Biochemist: The target is cytochrome c556, with the sequence: MLKTCMRGLAFAVPLFMASSLAIADPVETRQNMMKSVGAATGTLGKMLKGETDYDAALATMAMRVLFTTPSGFVTQFPEGSETGGDTEAAPKIWEDKAGFEKIAMDLQAAALAALPAAGGGLEQLKGAFGPVAQNCKACHEDYRIKKD

The starting minibinder is: EPKENALYPLLIIESKNFSAILYSVKDGDEWIHDFDVYDKKTGKIAVIAFKGKNKKLSKEEIEEISREGLEMLGVPEEEIEKFLELAKKKQ

The two are predicted to dock like this:
Amino acid sequence: MLKTCMRGLAFAVPLFMASSLAIADPVETRQNMMKSVGAATGTLGKMLKGETDYDAALATMAMRVLFTTPSGFVTQFPEGSETGGDTEAAPKIWEDKAGFEKIAMDLQAAALAALPAAGGGLEQLKGAFGPVAQNCKACHEDYRIKKD
Amino acid sequence: EPKENALYPLLIIESKNFSAILYSVKDGDEWIHDFDVYDKKTGKIAVIAFKGKNKKLSKEEIEEISREGLEMLGVPEEEIEKFLELAKKKQ
Repeated sequence: MLKTCMRGLAFAVPLFMASSLAIADPVETRQNMMKSVGAATGTLGKMLKGETDYDAALATMAMRVLFTTPSGFVTQFPEGSETGGDTEAAPKIWEDKAGFEKIAMDLQAAALAALPAAGGGLEQLKGAFGPVAQNCKACHEDYRIKKD
Repeated sequence: EPKENALYPLLIIESKNFSAILYSVKDGDEWIHDFDVYDKKTGKIAVIAFKGKNKKLSKEEIEEISREGLEMLGVPEEEIEKFLELAKKKQ
């Protein structure tokens, strides 16, 4: 019918411009978070190797980064982000999210426990760093694709 | 020459309700900016990490990222505004 056709065709779908929301890419975000973790770990490692002087404030700051980042990091693995960019995330993350989240929380717990020692002198930092570093290694062994 | 792995603090807030740090890390010719906030009342943590071309962020950028992190934690607007006022004093 003529009236029905006009109505259907003249649907003033206002071009409601679907605003392209600036959505942070989770692959890029978690890669940036891991670079921050690497910088924190490297800062602590240099002090432990004697490559830089021990600095209690900087060591505490670096350990705080290791305490906080795991909570944000685990949120950056939504379904659909298994590929894209230059991701190093292993498929096991999505196959065993609970296991992945637990090891991230174990890192967080180790770093929290290490905070007083990080600022307590180089000897105390040395004693506390091992458990923190073990969590980094464990996560990478199961949840990171190695690129040689 | 900036150190590649050095942490450069831009903002540190230690208040009754929050422990927060914003810092920069050099990544080649770019910078990674990272805002971490711990809500002491809830035990929740928010982390935001992104790249930019400059070591520092503008005052407006610092306020925007701080608000975003607190909103991720579900912090009421009144508390967000108190945090931002404190951040202005620390900048």

Structural biologist: Every structure and outcome here is predicted by a model rather than measured.

Biochemist: Round one is D34Q, at a binder strand position that hydrogen-bonds to target S36. True or false: it weakens predicted binding.

Structural biologist: False, predicted binding becomes far stronger, and this is now the parent sequence. The pose shifts, and Q34 hydrogen-bonds to both S36 and T69 of the target. The longer, neutral amide probably bridges these helical hydroxyls better.

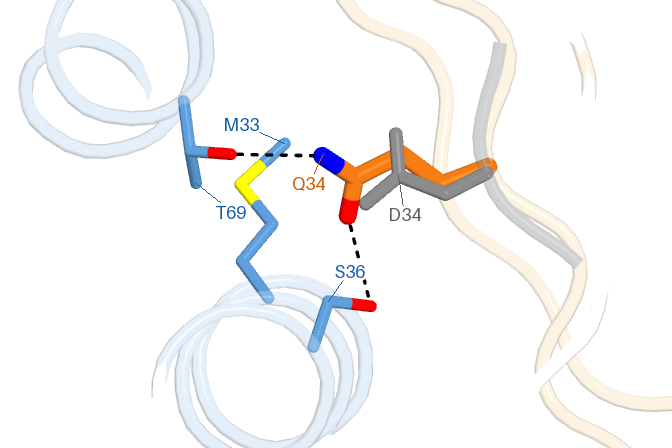
D34Q near target M33, S36 and T69, with the old side chain gray, the new orange and target residues blue. Only one of the repeated predictions is pictured each time, with dashes for its possible hydrogen bonds; the text counts only contacts that most of the models share.

Biochemist: K16E changes a loop residue with no steady target contact. Does it bring stronger predicted binding than the parent sequence?

Structural biologist: No, predicted binding is similar, so the edit is dropped. The pose shifts, but E16 also finds no partner, which may explain why charge reversal matters little.

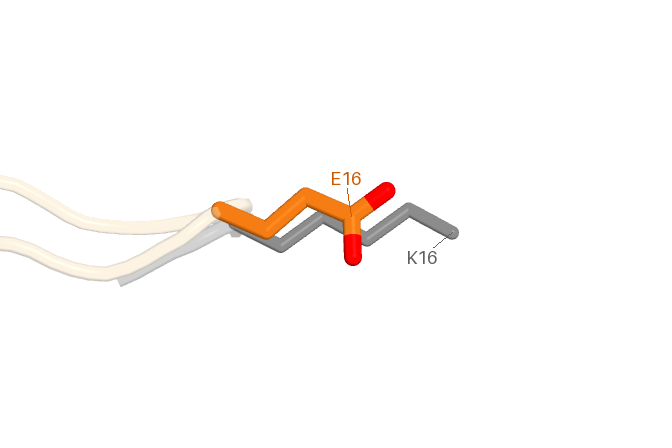
K16E, with no target residue close enough to draw.

Biochemist: In N5I+Y8L+Q34H, N5 grazes target A39 and T43, Y8 has no steady contact, and Q34 makes the bridge. Is association disrupted?

Structural biologist: Yes, modelled association suffers. Neither I5 nor L8 engages the target, and in a shifted pose H34 bonds only to target S36. The broken bridge is a plausible cause, though not isolated.

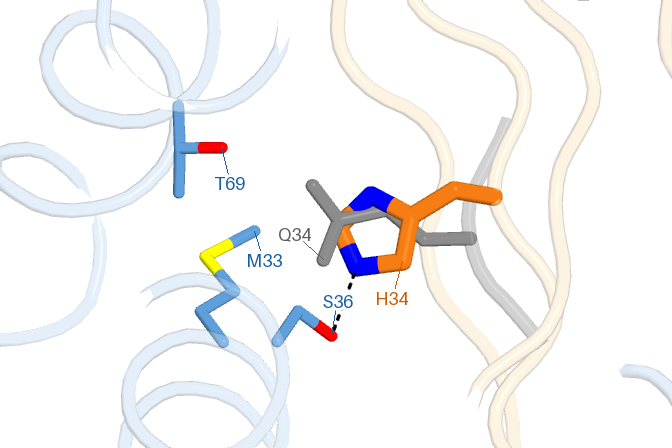
Q34H near target M33, S36 and T69.

Biochemist: Y23F+I45L+A49L replaces Y23, against target V65; I45, against target F67, T68 and S71; and A49, against target M33. True or false: predicted binding weakens.

Structural biologist: True, it is predicted to weaken. F23 and L49 add contacts, but the pose moves, L45 keeps only target T68, and binder V47 leaves target M33 and G72. The original strand may fit that surface better.

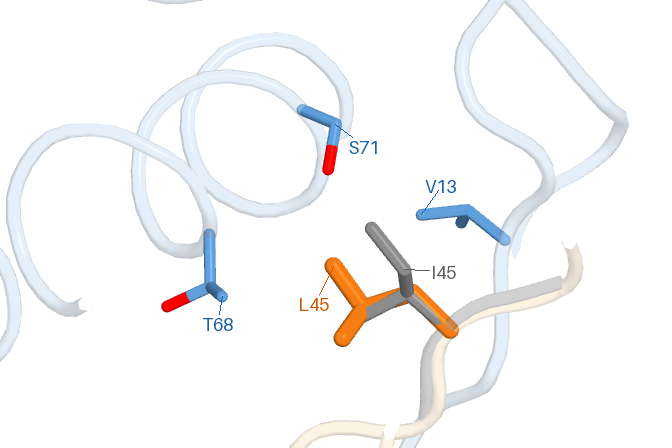
I45L near target V13, T68 and S71, with the old binder laid onto the new pose.

Biochemist: Does Q34F alone, replacing the bridge between target S36 and T69, strengthen binding?

Structural biologist: No, computed binding weakens. F34 rests against target N32 and S36, and the binder shifts. A phenyl ring cannot supply those hydrogen bonds, which likely explains the loss.

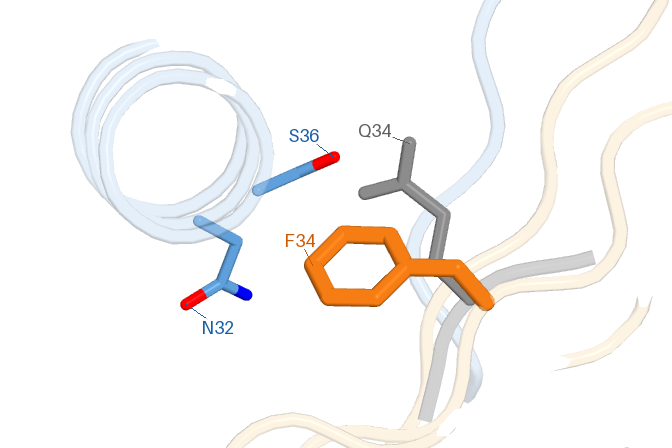
Q34F near target N32 and S36, with the old binder laid onto the new pose.

Biochemist: A20Q+I21Q+Q34H alters the bridge, plus A20, which brushes target R64, and I21, which lies against target M61 and R64. Does it disrupt association?

Structural biologist: Yes, predicted association is poorer. Q21 keeps its neighbours and bonds to the target M61 backbone, but H34 only packs against target T69. That missing hydrogen bond may again contribute.

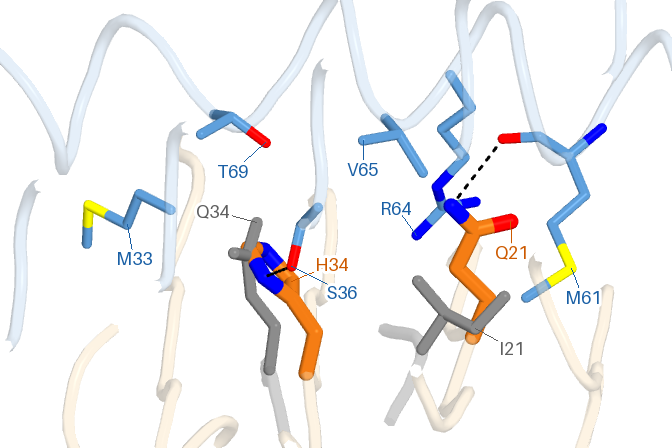
Q34H and I21Q near target S36, M61, R64 and T69.

Biochemist: In E4K+D27G+A49K, E4 skims target K46, D27 salt-bridges target K35, and A49 meets target M33. True or false: the binder weakens.

Structural biologist: True, it is predicted to be far weaker, with no reliable pose to read contacts from. Added positive charge near target lysines, crowding at position 49 or a glycine-loosened strand could each contribute.

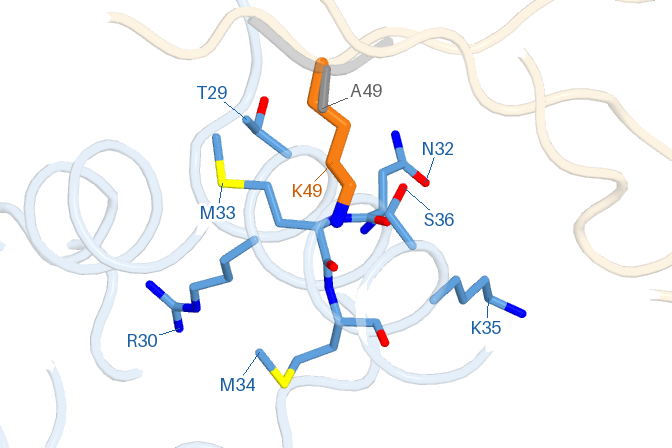
A49K near target N32, M33 and K35, with the variant laid onto the earlier pose.

Biochemist: Y8R+I21G+Q34M changes the noncontacting Y8, I21 against target M61 and R64, and the bridge. Does stronger binding result?

Structural biologist: No, modelled binding weakens. R8 stays unengaged, G21 only grazes target R64, and M34 meets target M33 and S36 without hydrogen bonds. Both lost packing and the lost bridge could matter.

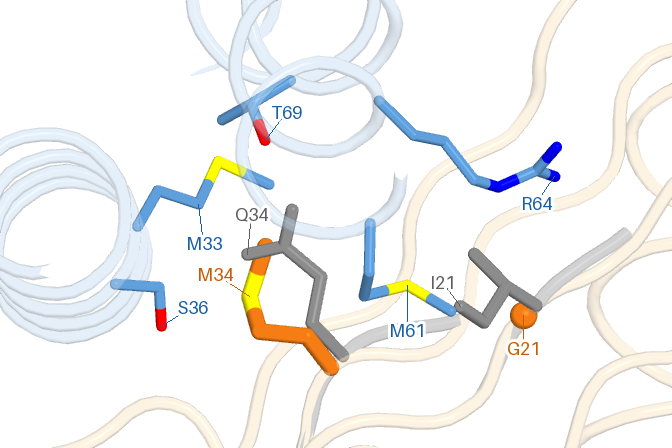
Q34M and I21G near target M33, S36, M61, R64 and T69.

Biochemist: A20I+I21A+D27P edits the pair beside target R64 and the salt bridge to target K35. Is association disrupted?

Structural biologist: No, predicted association is essentially unaffected, and the parent sequence stays. I20 brushes target R64, A21 still reaches target M61 and R64, and P27 touches target K35. The salt bridge seems dispensable in this combination.

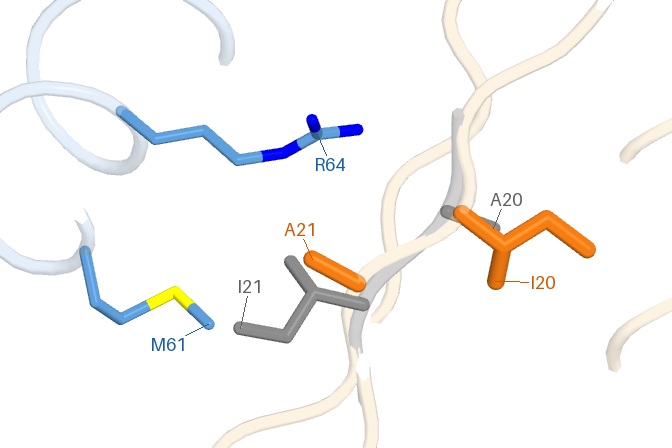
I21A and A20I near target M61 and R64.

Biochemist: N17D+Y23D+Q34D changes a noncontacting loop residue, Y23 against target V65, and the bridging glutamine. True or false: binding weakens.

Structural biologist: False; computed binding barely shifts, and the edits are not kept. D17 makes no steady contact, while D23 and D34 both hydrogen-bond to target S36. That extra bond might offset losing the bridge, but the contacts do not settle it.

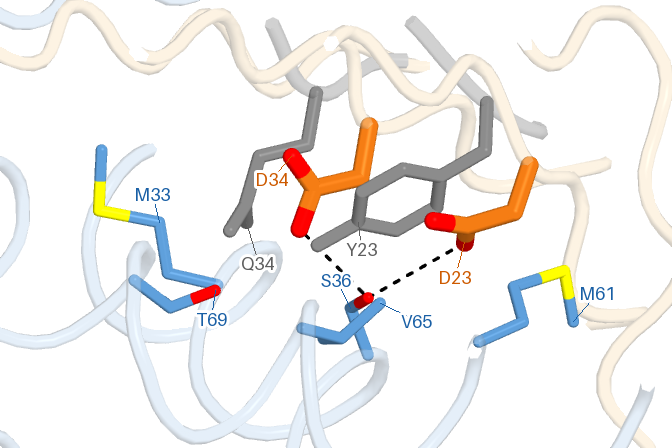
Q34D and Y23D near target S36, V65 and T69.

Biochemist: Does Q34R, at the link to target S36 and T69, bind more strongly than the parent sequence?

Structural biologist: No, predicted binding weakens greatly. R34 bonds to target T69 but merely touches S36, and the shifted binder loses packing at I45, V47 and A49. Arginine is probably too long, or its charge unwelcome.

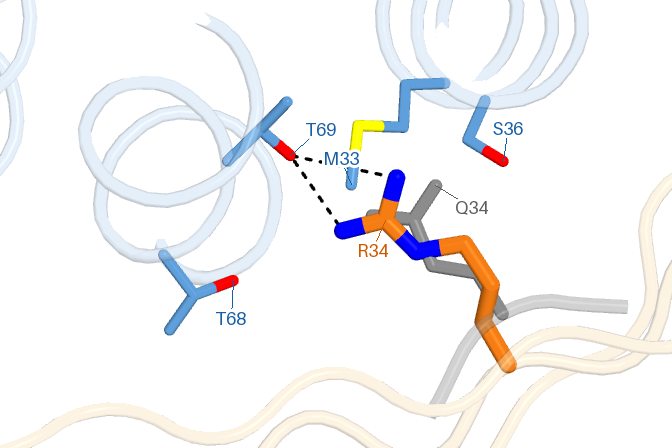
Q34R near target M33, S36, T68 and T69.

Biochemist: In F18Y+V25I+E30K, only V25 has a steady partner, target A39. Do these edits disrupt association?

Structural biologist: No, modelled association is promoted, and all three join Q34 in the parent sequence. I25 covers target S36 as well as A39, while Y18 and K30 remain unengaged. The extra methyl group may fill space against the helix, although no edit can be credited alone.

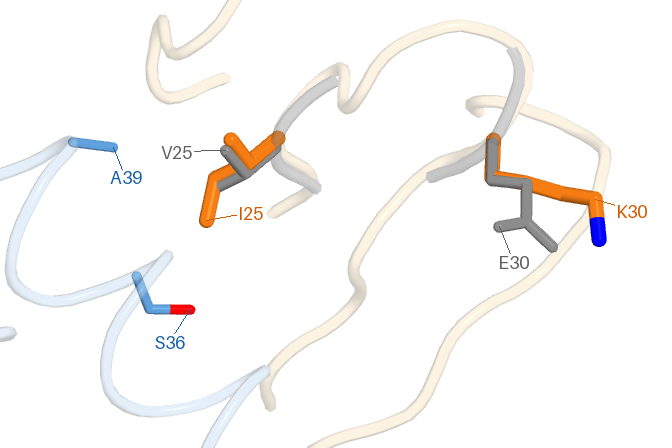
V25I and E30K, with target S36 and A39.

Biochemist: L7I+Q34K+V47K alters the bridge, loop residue L7 against target A39, A40, M61 and A62, and V47 against target M33, T68 and G72. True or false: binding weakens.

Structural biologist: True, predicted binding falls sharply. I7 keeps those partners, but K34 bonds only to target S36, and K47 reaches target M17, T68 and T69. The pose shifts, and binder D36 loses its salt bridge to target R64. Burying lysines on this largely uncharged patch is probably costly.

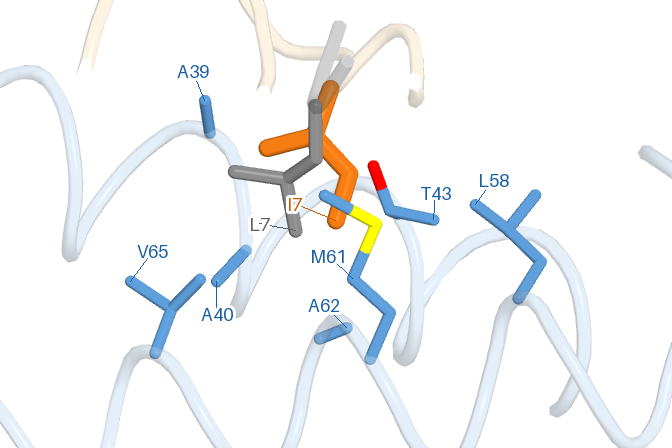
L7I near target A39, A40, T43, M61 and A62.

Biochemist: Does L7M alone, in that pocket of target alanines and M61, bring stronger binding?

Structural biologist: No, expected binding roughly matches the parent sequence, so leucine stays. M7 keeps the same partners and adds target V65, suggesting that either flexible hydrophobic chain fits.

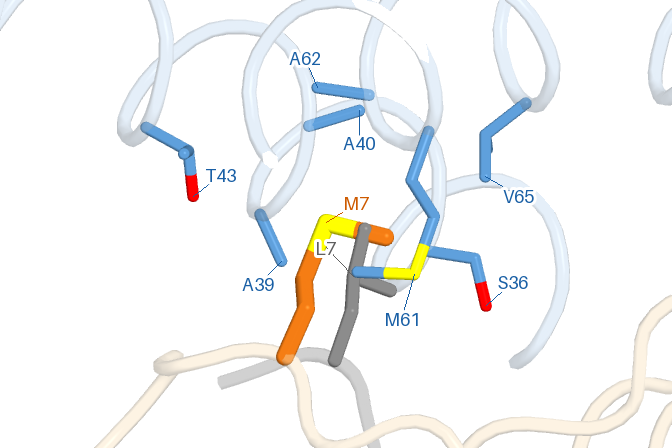
L7M near target A39, A40, M61, A62 and V65.

Biochemist: L7Y+Y23A+A49S changes that leucine and the residues against target V65 and M33. Is association disrupted?

Structural biologist: Yes, computed association declines. Y7 leaves the alanines for target L58, V65 and the M61 backbone; A23 loses contact, and S49 retains target M33. Tyrosine may be too bulky for the pocket, and alanine too small to contribute.

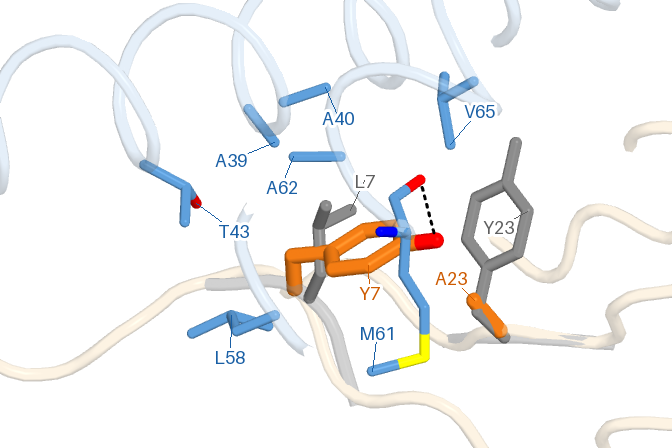
L7Y and Y23A near target A39, A40, L58, M61 and V65.

Biochemist: D36T replaces a binder strand aspartate that salt-bridges target R64 and hydrogen-bonds to target T68. True or false: binding weakens.

Structural biologist: True, it is predicted to be far weaker. T36 keeps the bond to target T68, but the salt bridge goes, as does a backbone hydrogen bond between binder S19 and target R64. Binder E14 pairs with that arginine instead, so the charge's placement apparently matters.

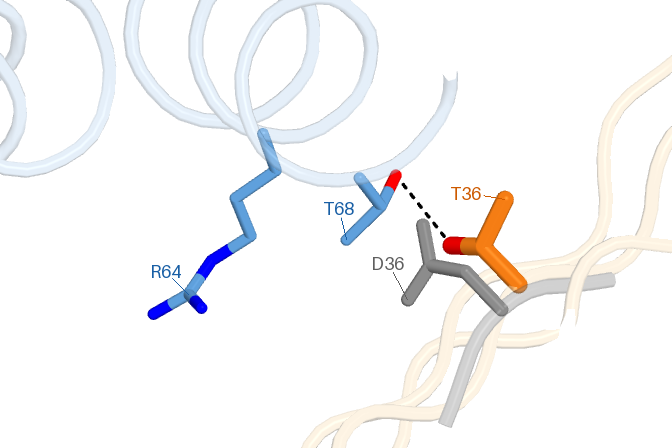
D36T near target R64 and T68.

Biochemist: L7Y+Y23R+D36M replaces the pocket leucine, the tyrosine against target V65 and that same aspartate. Does it strengthen binding?

Structural biologist: No, predicted binding is much weaker, and no dependable pose emerges. Removing the acid beside target R64 while adding bulk and positive charge near hydrophobic residues is a plausible cause.

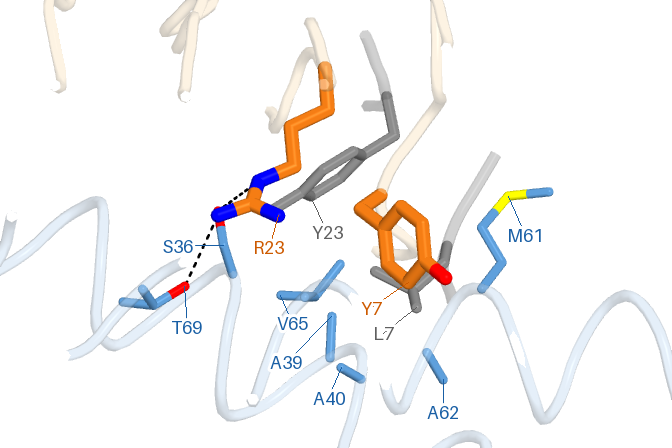
L7Y and Y23R near target S36, A39, M61 and V65.

Biochemist: In I32Q+D36Y+F50V, binder I32 lies against target N32 and K35, D36 holds target R64 and T68, and F50 grazes target N32. Is association disrupted?

Structural biologist: Yes, severely, in the prediction. The binder shifts: Q32 meets target A24, T29 and N32, Y36 meets target M33, T68 and T69, and V50 meets target F16 and L21 through I23. This packing probably cannot replace the aspartate's polar bonds, though the other edits may contribute.

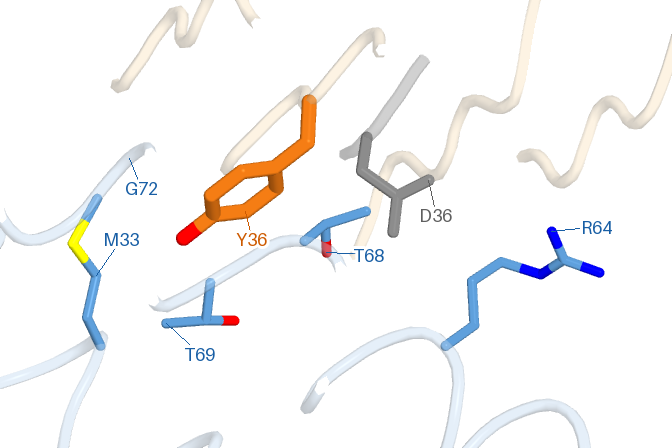
D36Y near target M33, R64, T68, T69 and G72.

Biochemist: Which design is best overall?

Structural biologist: The one carrying F18Y+V25I+E30K+D34Q, predicted to bind far better than the start, with a confidently modelled interface: EPKENALYPLLIIESKNYSAILYSIKDGDKWIHQFDVYDKKTGKIAVIAFKGKNKKLSKEEIEEISREGLEMLGVPEEEIEKFLELAKKKQ

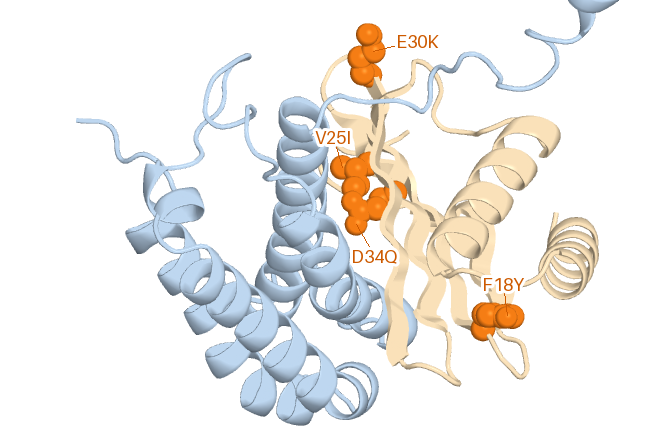
The final complex, with the target pale blue, the binder pale orange and side chains differing from the start as orange spheres.

Biochemist: What does this target want from a binder?

Structural biologist: The predictions favor a sheet laid across the target's helices with two polar anchors: glutamine at binder position 34, bridging target S36 and T69, and aspartate at 36, holding target R64 and T68.

Around these, they favor moderate hydrophobic side chains: leucine or methionine at 7 in the alanine-lined pocket, I25 against target S36 and A39, and I45, V47 and A49 across target F67, T68, G72 and M33. Binder I21 and Y23 cover target M61 and V65, though both are replaceable in some combinations.

They disfavor aromatic or positively charged residues at 34 and losing the acid at 36. On the less certain evidence of combined edits, they also disfavor tyrosine at 7 and lysine at 47 or 49.